Client: What stands out at this site is a lysine with an aspartate four residues further along, so a binder meets both charges almost at once. The target is an HTH cro/C1-type domain-containing protein from Erysipelotrichales, and the binder is an antibody Fv. Here are the starting sequences, numbered sequentially along each chain.

Target: MQLTLKAWRVNSGLTIAEVAEKLGKTERTIQNWESGTTIPDKGNLDSLAEIYKTTIDHIFLADNHALSERYDLYK

Starting Fv, heavy then light chain: VH: EVKLLESGPGLVAPSESLSITCTISGFSLTENNVSWIRQPPGKGLEWLGVIHADGSTAFNSLFKSRLSITRDNSKSQVFLEMDSLQTDDTAMYYCAKEGDGSAIDYWGQGTSVTVSS VL: EIVMTQSPKFMSTSIGDRVNITCKATQNVKLYVTWYQQKPGQSPQALIFLASLRYTGVPARFTGSGSGTDFTLTINNVKSEDLADYFCLQIDEDPKTFGSGTKLEIK

A model of the two together, with the target as the first chain:
Amino acid sequence: MQLTLKAWRVNSGLTIAEVAEKLGKTERTIQNWESGTTIPDKGNLDSLAEIYKTTIDHIFLADNHALSERYDLYK
Amino acid sequence: EVKLLESGPGLVAPSESLSITCTISGFSLTENNVSWIRQPPGKGLEWLGVIHADGSTAFNSLFKSRLSITRDNSKSQVFLEMDSLQTDDTAMYYCAKEGDGSAIDYWGQGTSVTVSS
Amino acid sequence: EIVMTQSPKFMSTSIGDRVNITCKATQNVKLYVTWYQQKPGQSPQALIFLASLRYTGVPARFTGSGSGTDFTLTINNVKSEDLADYFCLQIDEDPKTFGSGTKLEIK
């Protein structure tokens, strides 16, 4: 089962600020990844998977439109 | 617009060194990684190495002893140097930019290098 | 190093057909596979990254699928301009390694 980056973060009990600090990134960067505005590089994807205790193939990555539709289905 | 352009010597004698310059525009070397790849005639692609945004490098171990990758950020140039060329180093040489997800997305047109006496 | 075994080596197909090109990795590379098209006399152009995401401007008839060790590029409704060599690339572990390539010919 794939979850969005936002869903994995919420499931892990972490705030945007906490993830940003763990990665040395800004909160805006985390927000942009979660909205699909930008796609994280490999190093950050690997780190996110490790932080969320999952594997990359369980993370749903897509552009803004696809992420918005998938998120709505899980509300 | 992202562009990469390779410039090399064309012909190199066996045992000599190769220097290729990659001139880039439309992106910053201090924010992006640049890889070098080659394609021998009629054969597949071989990844040679990368220079990262922070200036660090990594090389394919098959070539590591013979390769150097450097850059001049003020000139928007990346340099590939390879020592001790032999005829099987004849290939098209490319520089390429890494993009989203660290995928290699934009390639230069390539420069042909022939190693012959 | 990770070996990417690509098949078929060559394929002859007709306009309108569906084509599947596969890459198998010798170890788990997660989603870190990129697919390229190289038309005769040209440098490679990226089609798909992260196994399934299309680059801007790539026709929707190109799709990528798979994860782990098994990856597929599918070309639906093949067109004459699809005459090219196709390559996969894994970027999970250095050295980055390419598949051996698939030559697609149009009958």

Consultant: The lysine is K42 and the aspartate D46. Around them lie greasy residues (I39, L45, I56, L61, L67) and a mixed stretch from S68 to L73. Everything said here, structures and outcomes alike, comes from computation; no experiment has tested any of it. The starting design has no reliably predicted placement on the target.

Client: Start with CDR-L1 and CDR-L2. Does L:L31F + L:L50N bring about stronger binding than the starting design?

Consultant: No, binding is predicted to weaken, so the starting design stays the current lead. One substitution swaps a leucine for a larger aromatic, the other swaps a leucine for a polar side chain. Neither position has a dependable modelled contact before or after, so the contacts don't explain the loss, and the two can't be separated.

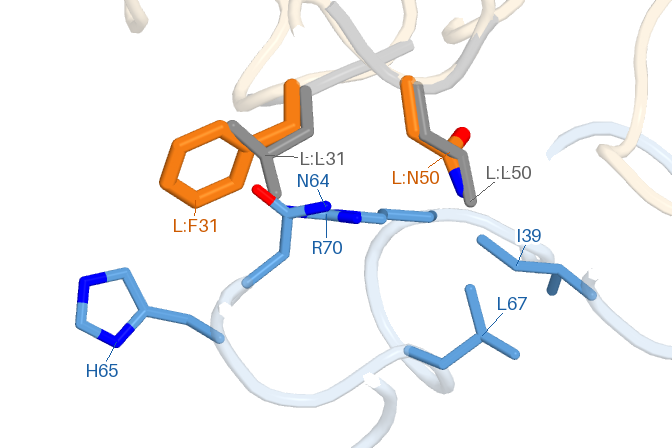
L:L31F + L:L50N, with the old binder laid onto the new pose, near target residues I39, N64, H65, L67 and R70; old side chains are gray, new ones orange and target residues blue. Each close-up shows one of several predicted models, with close polar atoms joined by dashes; the text counts only contacts that most of the models share.

Client: Next, a single change in CDR-L2. Would L:Y55F be a gain or a loss for binding to the target?

Consultant: A gain, by prediction, and L:Y55F becomes the current lead. The substitution removes a hydroxyl and keeps the ring. The new phenylalanine touches nothing on the target consistently, so the contacts give no reason for the improvement. As a single substitution, though, it does own the predicted effect.

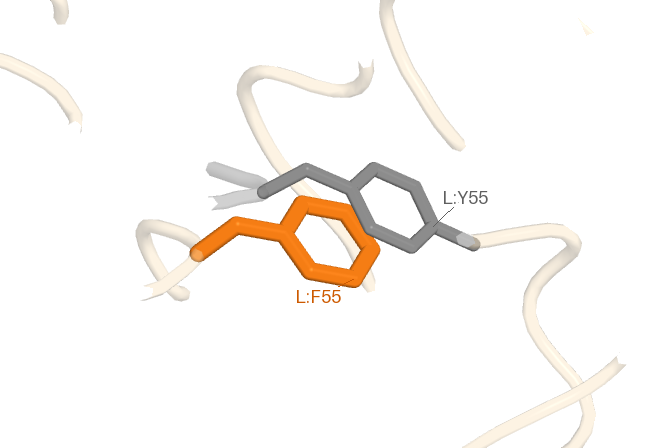
L:Y55F, with no target residue close enough to be drawn.

Client: Back to CDR-L1, on that lead. Sort L:L31T + L:Y32L into one of three bins: stronger binder, weaker binder, or no change.

Consultant: Weaker binder, by a wide predicted margin; the lead is unchanged. In the lead, L:L31 lies against I56 and D57, while L:Y32 covers K42, L45, D46 and I56 and hydrogen-bonds to D46. The variant has no trustworthy pose. A likely factor is that leucine at 32 has no hydroxyl to offer D46, but the pair doesn't show how much each substitution costs.

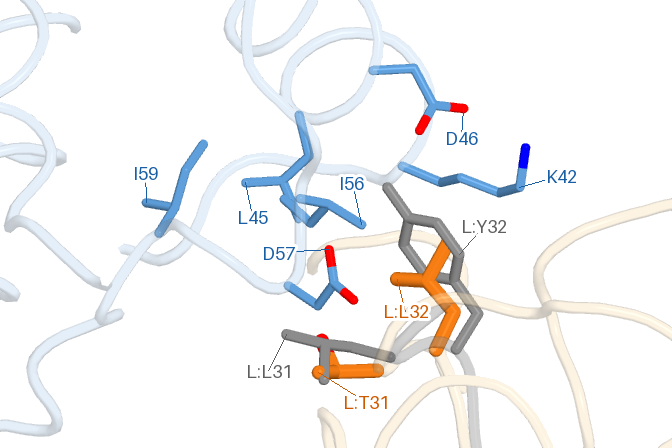
L:L31T + L:Y32L, laid onto the earlier design's pose, near target residues K42, L45, D46, I56, D57 and I59.

Client: Now a framework position together with one in CDR-L3. True or false: compared with the current lead, L:F49I + L:D92E changes binding to the target very little.

Consultant: False; binding is predicted to improve, and this design takes over as the lead. L:F49 rested on I39, and its isoleucine replacement makes no lasting contact. L:E92 does what L:D92 did: it forms a salt bridge with K42, packs against it and hydrogen-bonds to it through its own backbone, with the like charge of D46 close by. Elsewhere L:L53 gains A62, while L:L31 loses D57 and L:L50 loses L45. None of this clearly accounts for the gain, and the credit can't be divided.

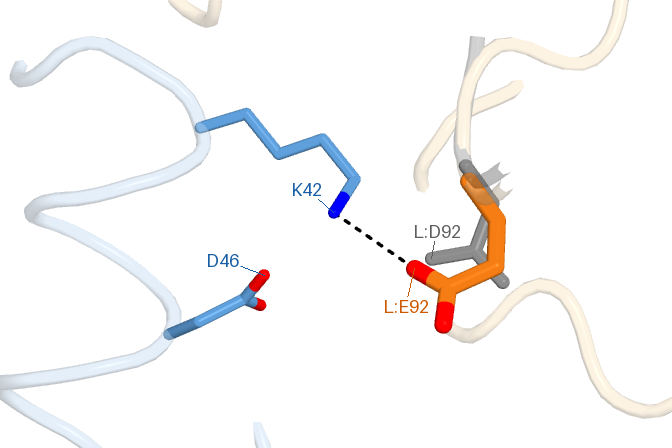
L:D92E beside target residues K42 and D46.

Client: That glutamate faces a lysine. Does H:D100G + L:E92R, which also alters CDR-H3, bring about stronger binding than the current lead?

Consultant: No, binding is predicted to weaken greatly, and the lead stands. Before the change, H:D100 packs on I39 and L:E92 pairs with K42. Afterwards neither position has a reliable modelled contact. Arginine carries the same charge as K42, so repulsion probably contributes, though the loss of H:D100 may matter too.

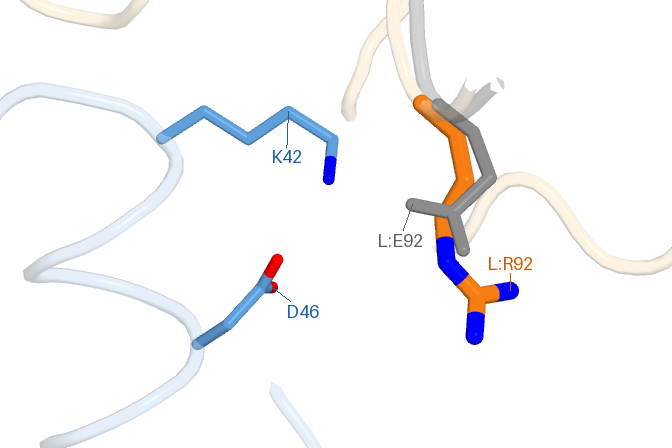
L:E92R, laid onto the earlier design's pose, beside target residues K42 and D46.

Client: Consider two light-chain positions that do less in the model. Would L:R54D + L:I91L be a gain or a loss for binding to the target?

Consultant: A loss, and a large one by prediction; the lead is kept. L:R54, in CDR-L2, has no lasting contact in the lead, and L:I91, in CDR-L3, only grazes K42. The variant has no dependable pose. Such sparse contacts don't explain so large a drop, and the pair leaves open which substitution is responsible.

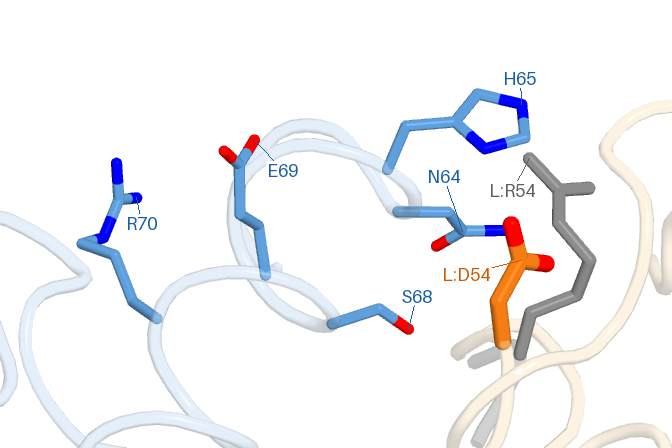
L:R54D near target residues N64, H65, S68, E69 and R70.

Client: Now size. Sort H:G101F + L:L53Y, one substitution in CDR-H3 and one in CDR-L2, into stronger binder, weaker binder, or no change.

Consultant: Stronger binder, by prediction, and the new lead. H:G101 had only a backbone-to-backbone hydrogen bond with P40; H:F101 packs on I39, L45, L61 and L67. L:L53 sat against L61 and A62, whereas L:Y53 meets Y71 and L73. The whole pose shifts. H:D100 leaves I39 and instead forms a salt bridge with R70 and both packs on and hydrogen-bonds to Y71. H:S102 and L:Y32 each lose a side-chain hydrogen bond to the backbone of K42. A large aromatic among greasy residues plausibly helps, but L:L53Y came with it.

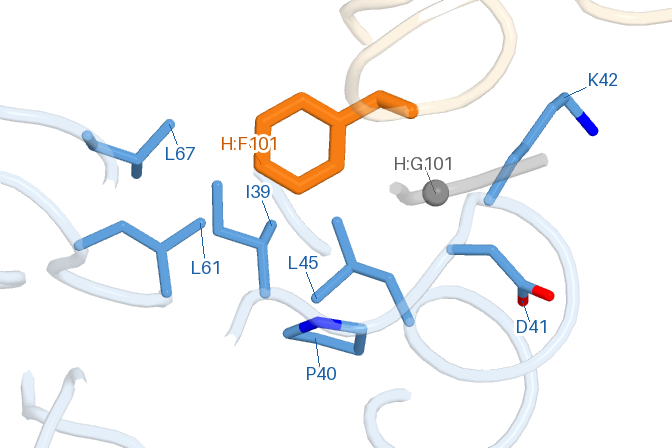
H:G101F near target residues I39, P40, D41, K42, L45, L61 and L67.

Client: CDR-L1 again, this time keeping a ring at 32. True or false: compared with the current lead, L:L31E + L:Y32F changes binding to the target very little.

Consultant: False; binding is predicted to deteriorate sharply, and the lead holds. L:L31 packs on I56 and D57; L:Y32 packs on K42, D46 and I56 and hydrogen-bonds to D46. Neither replacement has a trustworthy contact. Phenylalanine keeps the ring but not the hydroxyl that can bond to D46, which may be part of the cost. The new glutamate could be another part.

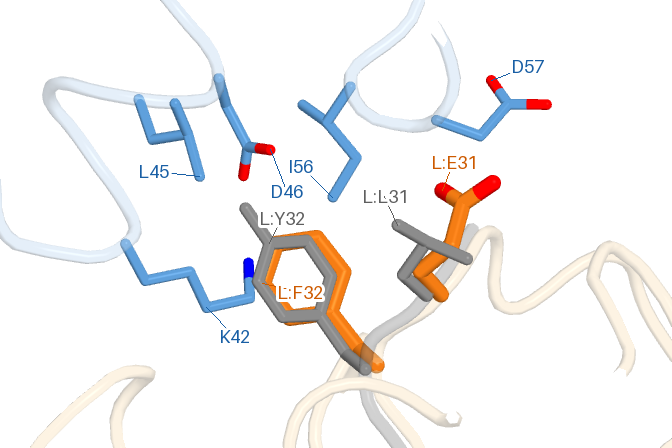
L:L31E + L:Y32F, laid onto the earlier design's pose, near target residues K42, L45, D46, I56 and D57.

Client: Position 53 could return to leucine while a neighbor in CDR-L2 changes. Does L:Y53L + L:T56K bring about stronger binding than the current lead?

Consultant: Yes, stronger binding is predicted, and this design becomes the lead. L:L53 now packs on L67 and Y71, where the tyrosine had Y71 and L73. L:T56 hydrogen-bonded to D72 and, through its side chain, to the backbone of R70. L:K56 gives those up, hydrogen-bonds through its side chain to the backbone of S68, and packs along E69, R70 and Y71. The backbone-to-backbone bond with R70 survives. Lysine's longer side chain probably lets it cover more of this stretch, but the gain belongs to the pair.

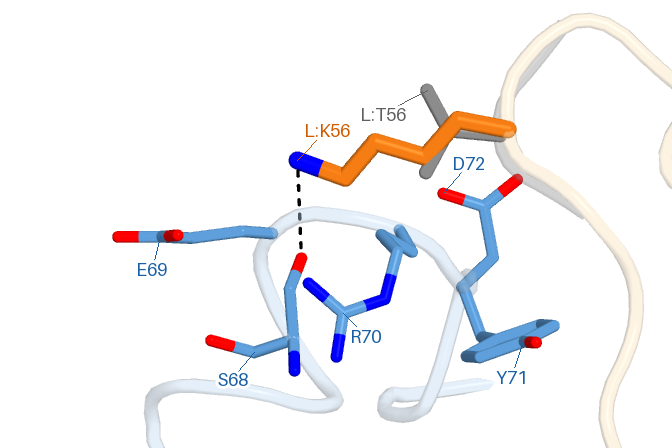
L:T56K near target residues S68, E69, R70, Y71 and D72.

Client: Return to position 55 alone. Would L:F55L be a gain or a loss for binding to the target?

Consultant: Neither one; predicted binding is about the same, and the lead keeps its phenylalanine. In this pose L:F55 packs on Y71, and so does L:L55. Both side chains are greasy, which seems to be enough here.

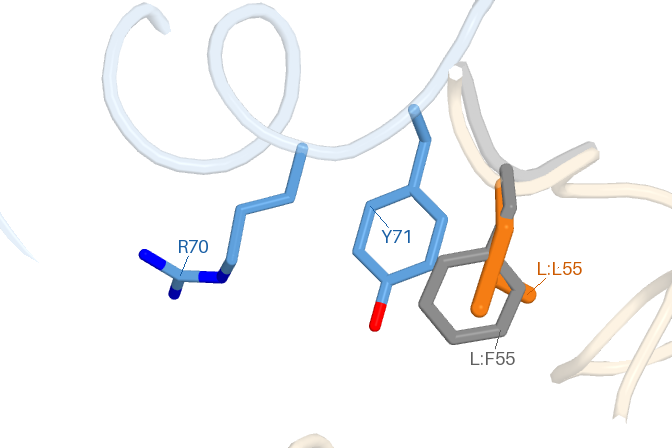
L:F55L beside target residues R70 and Y71.

Client: Sort L:L53Y + L:K56E, both in CDR-L2, into stronger binder, weaker binder, or no change.

Consultant: Weaker binder, by a large predicted margin, so the lead remains. L:Y53 actually touches more than L:L53 did: L61, L67, Y71 and L73. L:E56 keeps only the backbone pairing with R70 and loses the lysine's contacts with S68, E69 and Y71. A negative charge near E69 is a plausible problem, though the two substitutions aren't tested apart.

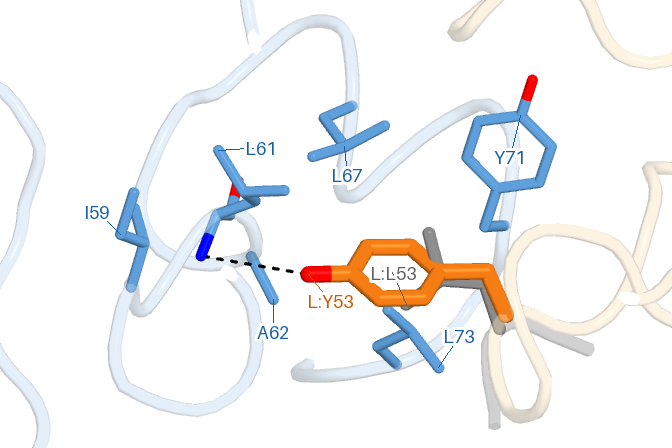
L:L53Y near target residues I59, L61, A62, L67, Y71 and L73.

Client: Now shrink the CDR-H3 aromatic. True or false: compared with the current lead, H:F101A + L:F55L changes binding to the target very little.

Consultant: False; binding is predicted to deteriorate greatly, and the lead is retained. H:A101 loses all four greasy contacts, with I39, L45, L61 and L67, and regains the backbone bond with P40. H:D100 swings back to I39, H:S102 again bonds to the backbone of K42, L:E92 packs on K42, and L:L53 loses L67. Since L:F55L alone changed little, most of the drop likely comes from H:F101A: alanine is too small to replace the ring.

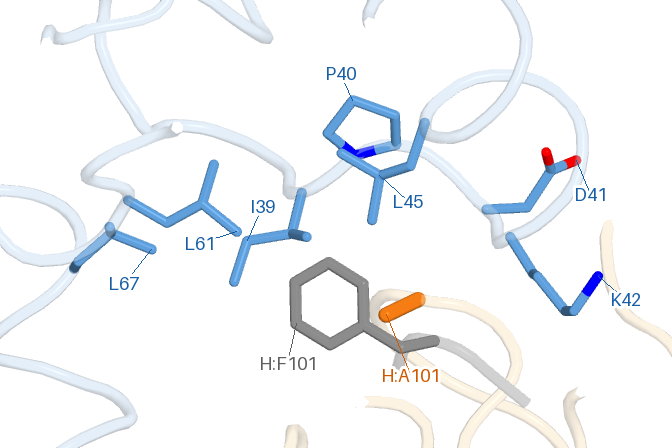
H:F101A near target residues I39, P40, D41, K42, L45, L61 and L67.

Client: Does L:F55M + L:E92W, pairing CDR-L2 with CDR-L3, bring about stronger binding than the current lead?

Consultant: No, much weaker binding is predicted, and the lead stays. L:M55 still packs on Y71. L:W92 keeps the backbone hydrogen bond to K42 and packs on D46, but the salt bridge goes, since tryptophan has no charge to pair with the lysine. That probably hurts. H:S102 and L:I91 gain hydrogen bonds to K42, while L:K30 loses I56 and L:Y32 loses D46. The share due to L:F55M is unknown.

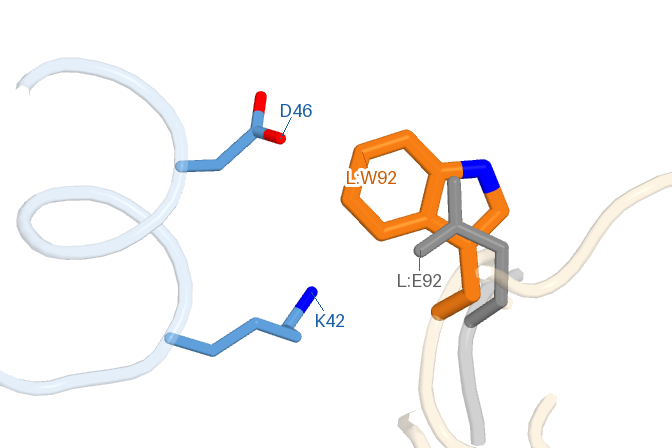
L:E92W beside target residues K42 and D46.

Client: One substitution in CDR-L1: would L:K30L be a gain or a loss for binding to the target?

Consultant: A loss, by prediction, and the lead is unchanged. L:K30 forms a salt bridge with D46 and packs on I56. L:L30 packs on T55 and I56, and L:L50 also picks up I56, yet L:E92 loses its salt bridge with K42. The extra greasy contact apparently doesn't repay the lost charge pairing. With no partner substitution, the effect is this one's own.

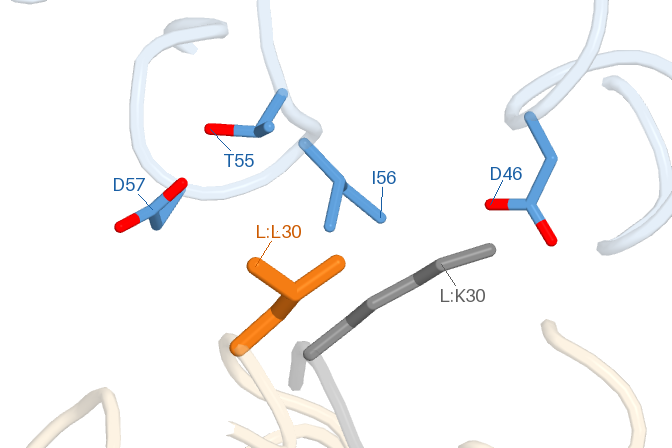
L:K30L near target residues D46, T55, I56 and D57.

Client: Sort L:Y32E + L:F55D, in CDR-L1 and CDR-L2, into stronger binder, weaker binder, or no change.

Consultant: Weaker binder, by a wide predicted margin; the lead is kept. L:Y32 had K42, D46 and I56, including its hydrogen bond to D46, and L:F55 had Y71. Both replacements are left without a reliable contact. Glutamate at 32 would set a negative charge against D46, a likely source of trouble, but the aspartate at 55 may also contribute.

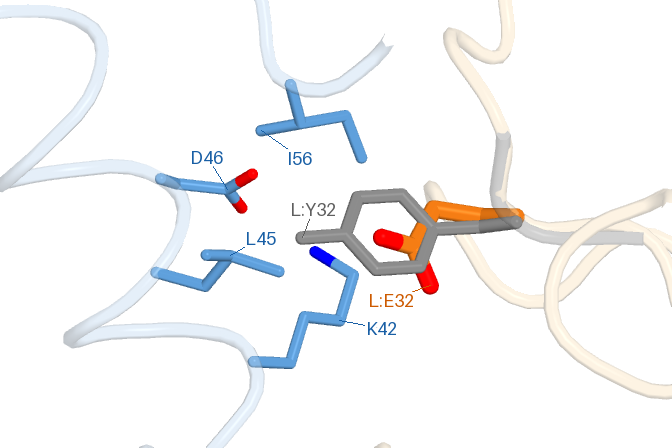
L:Y32E, laid onto the earlier design's pose, near target residues K42, L45, D46 and I56.

Client: Which design is best overall, then, and how does it differ from the start?

Consultant: The one that brought in L:T56K. It is predicted to bind far better than the start, with a confidently modelled interface, and carries H:G101F, L:F49I, L:Y55F, L:T56K and L:D92E. Position L:53 went to tyrosine and back to leucine.

Final Fv, heavy then light chain: VH: EVKLLESGPGLVAPSESLSITCTISGFSLTENNVSWIRQPPGKGLEWLGVIHADGSTAFNSLFKSRLSITRDNSKSQVFLEMDSLQTDDTAMYYCAKEGDFSAIDYWGQGTSVTVSS VL: EIVMTQSPKFMSTSIGDRVNITCKATQNVKLYVTWYQQKPGQSPQALIILASLRFKGVPARFTGSGSGTDFTLTINNVKSEDLADYFCLQIEEDPKTFGSGTKLEIK

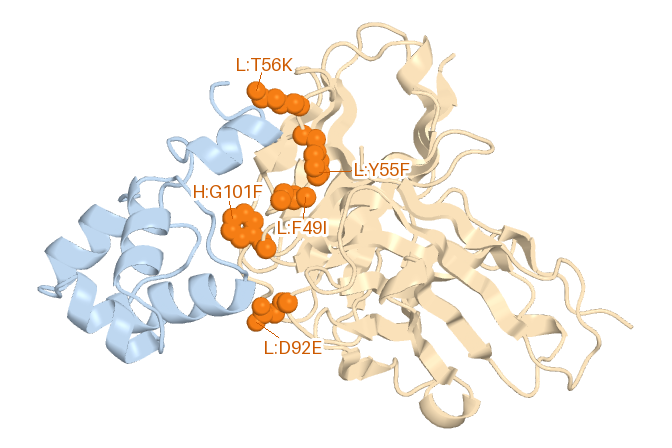
The whole final complex, target pale blue and binder pale orange, with the side chains that differ from the start as orange spheres.

Client: What does this target want from a binder?

Consultant: The predictions favor matching its charges and filling its greasy patch. At H:101, they favor a large aromatic against I39, L45, L61 and L67; alanine looks too small. Beside it, H:D100 pairs with R70 and is worth keeping, though its glycine variant was only tried with another change.

Opposite K42, L:92 should be acidic: both aspartate and glutamate make the salt bridge, while arginine and tryptophan appear only in much weaker pairs. Opposite D46, L:30 should stay lysine, the clearest of the charge lessons because it was tested alone. L:32 should stay tyrosine, with its ring and hydroxyl; leucine, phenylalanine and glutamate all sit in losing pairs. L:L31 is best left alone too, with the same caveat.

Along S68 to D72, a long, positive side chain suits L:56, and glutamate there is suspect. L:R54 pairs with D72 in the final model, so an acid there is a poor bet. L:55 wants something greasy against Y71: phenylalanine is predicted to beat tyrosine, and leucine does about as well as phenylalanine. L:53 is more forgiving, since leucine and tyrosine each appear in improved designs.

What to avoid, then, is acid facing D46 or E69, positive charge facing K42, and a small residue at H:101.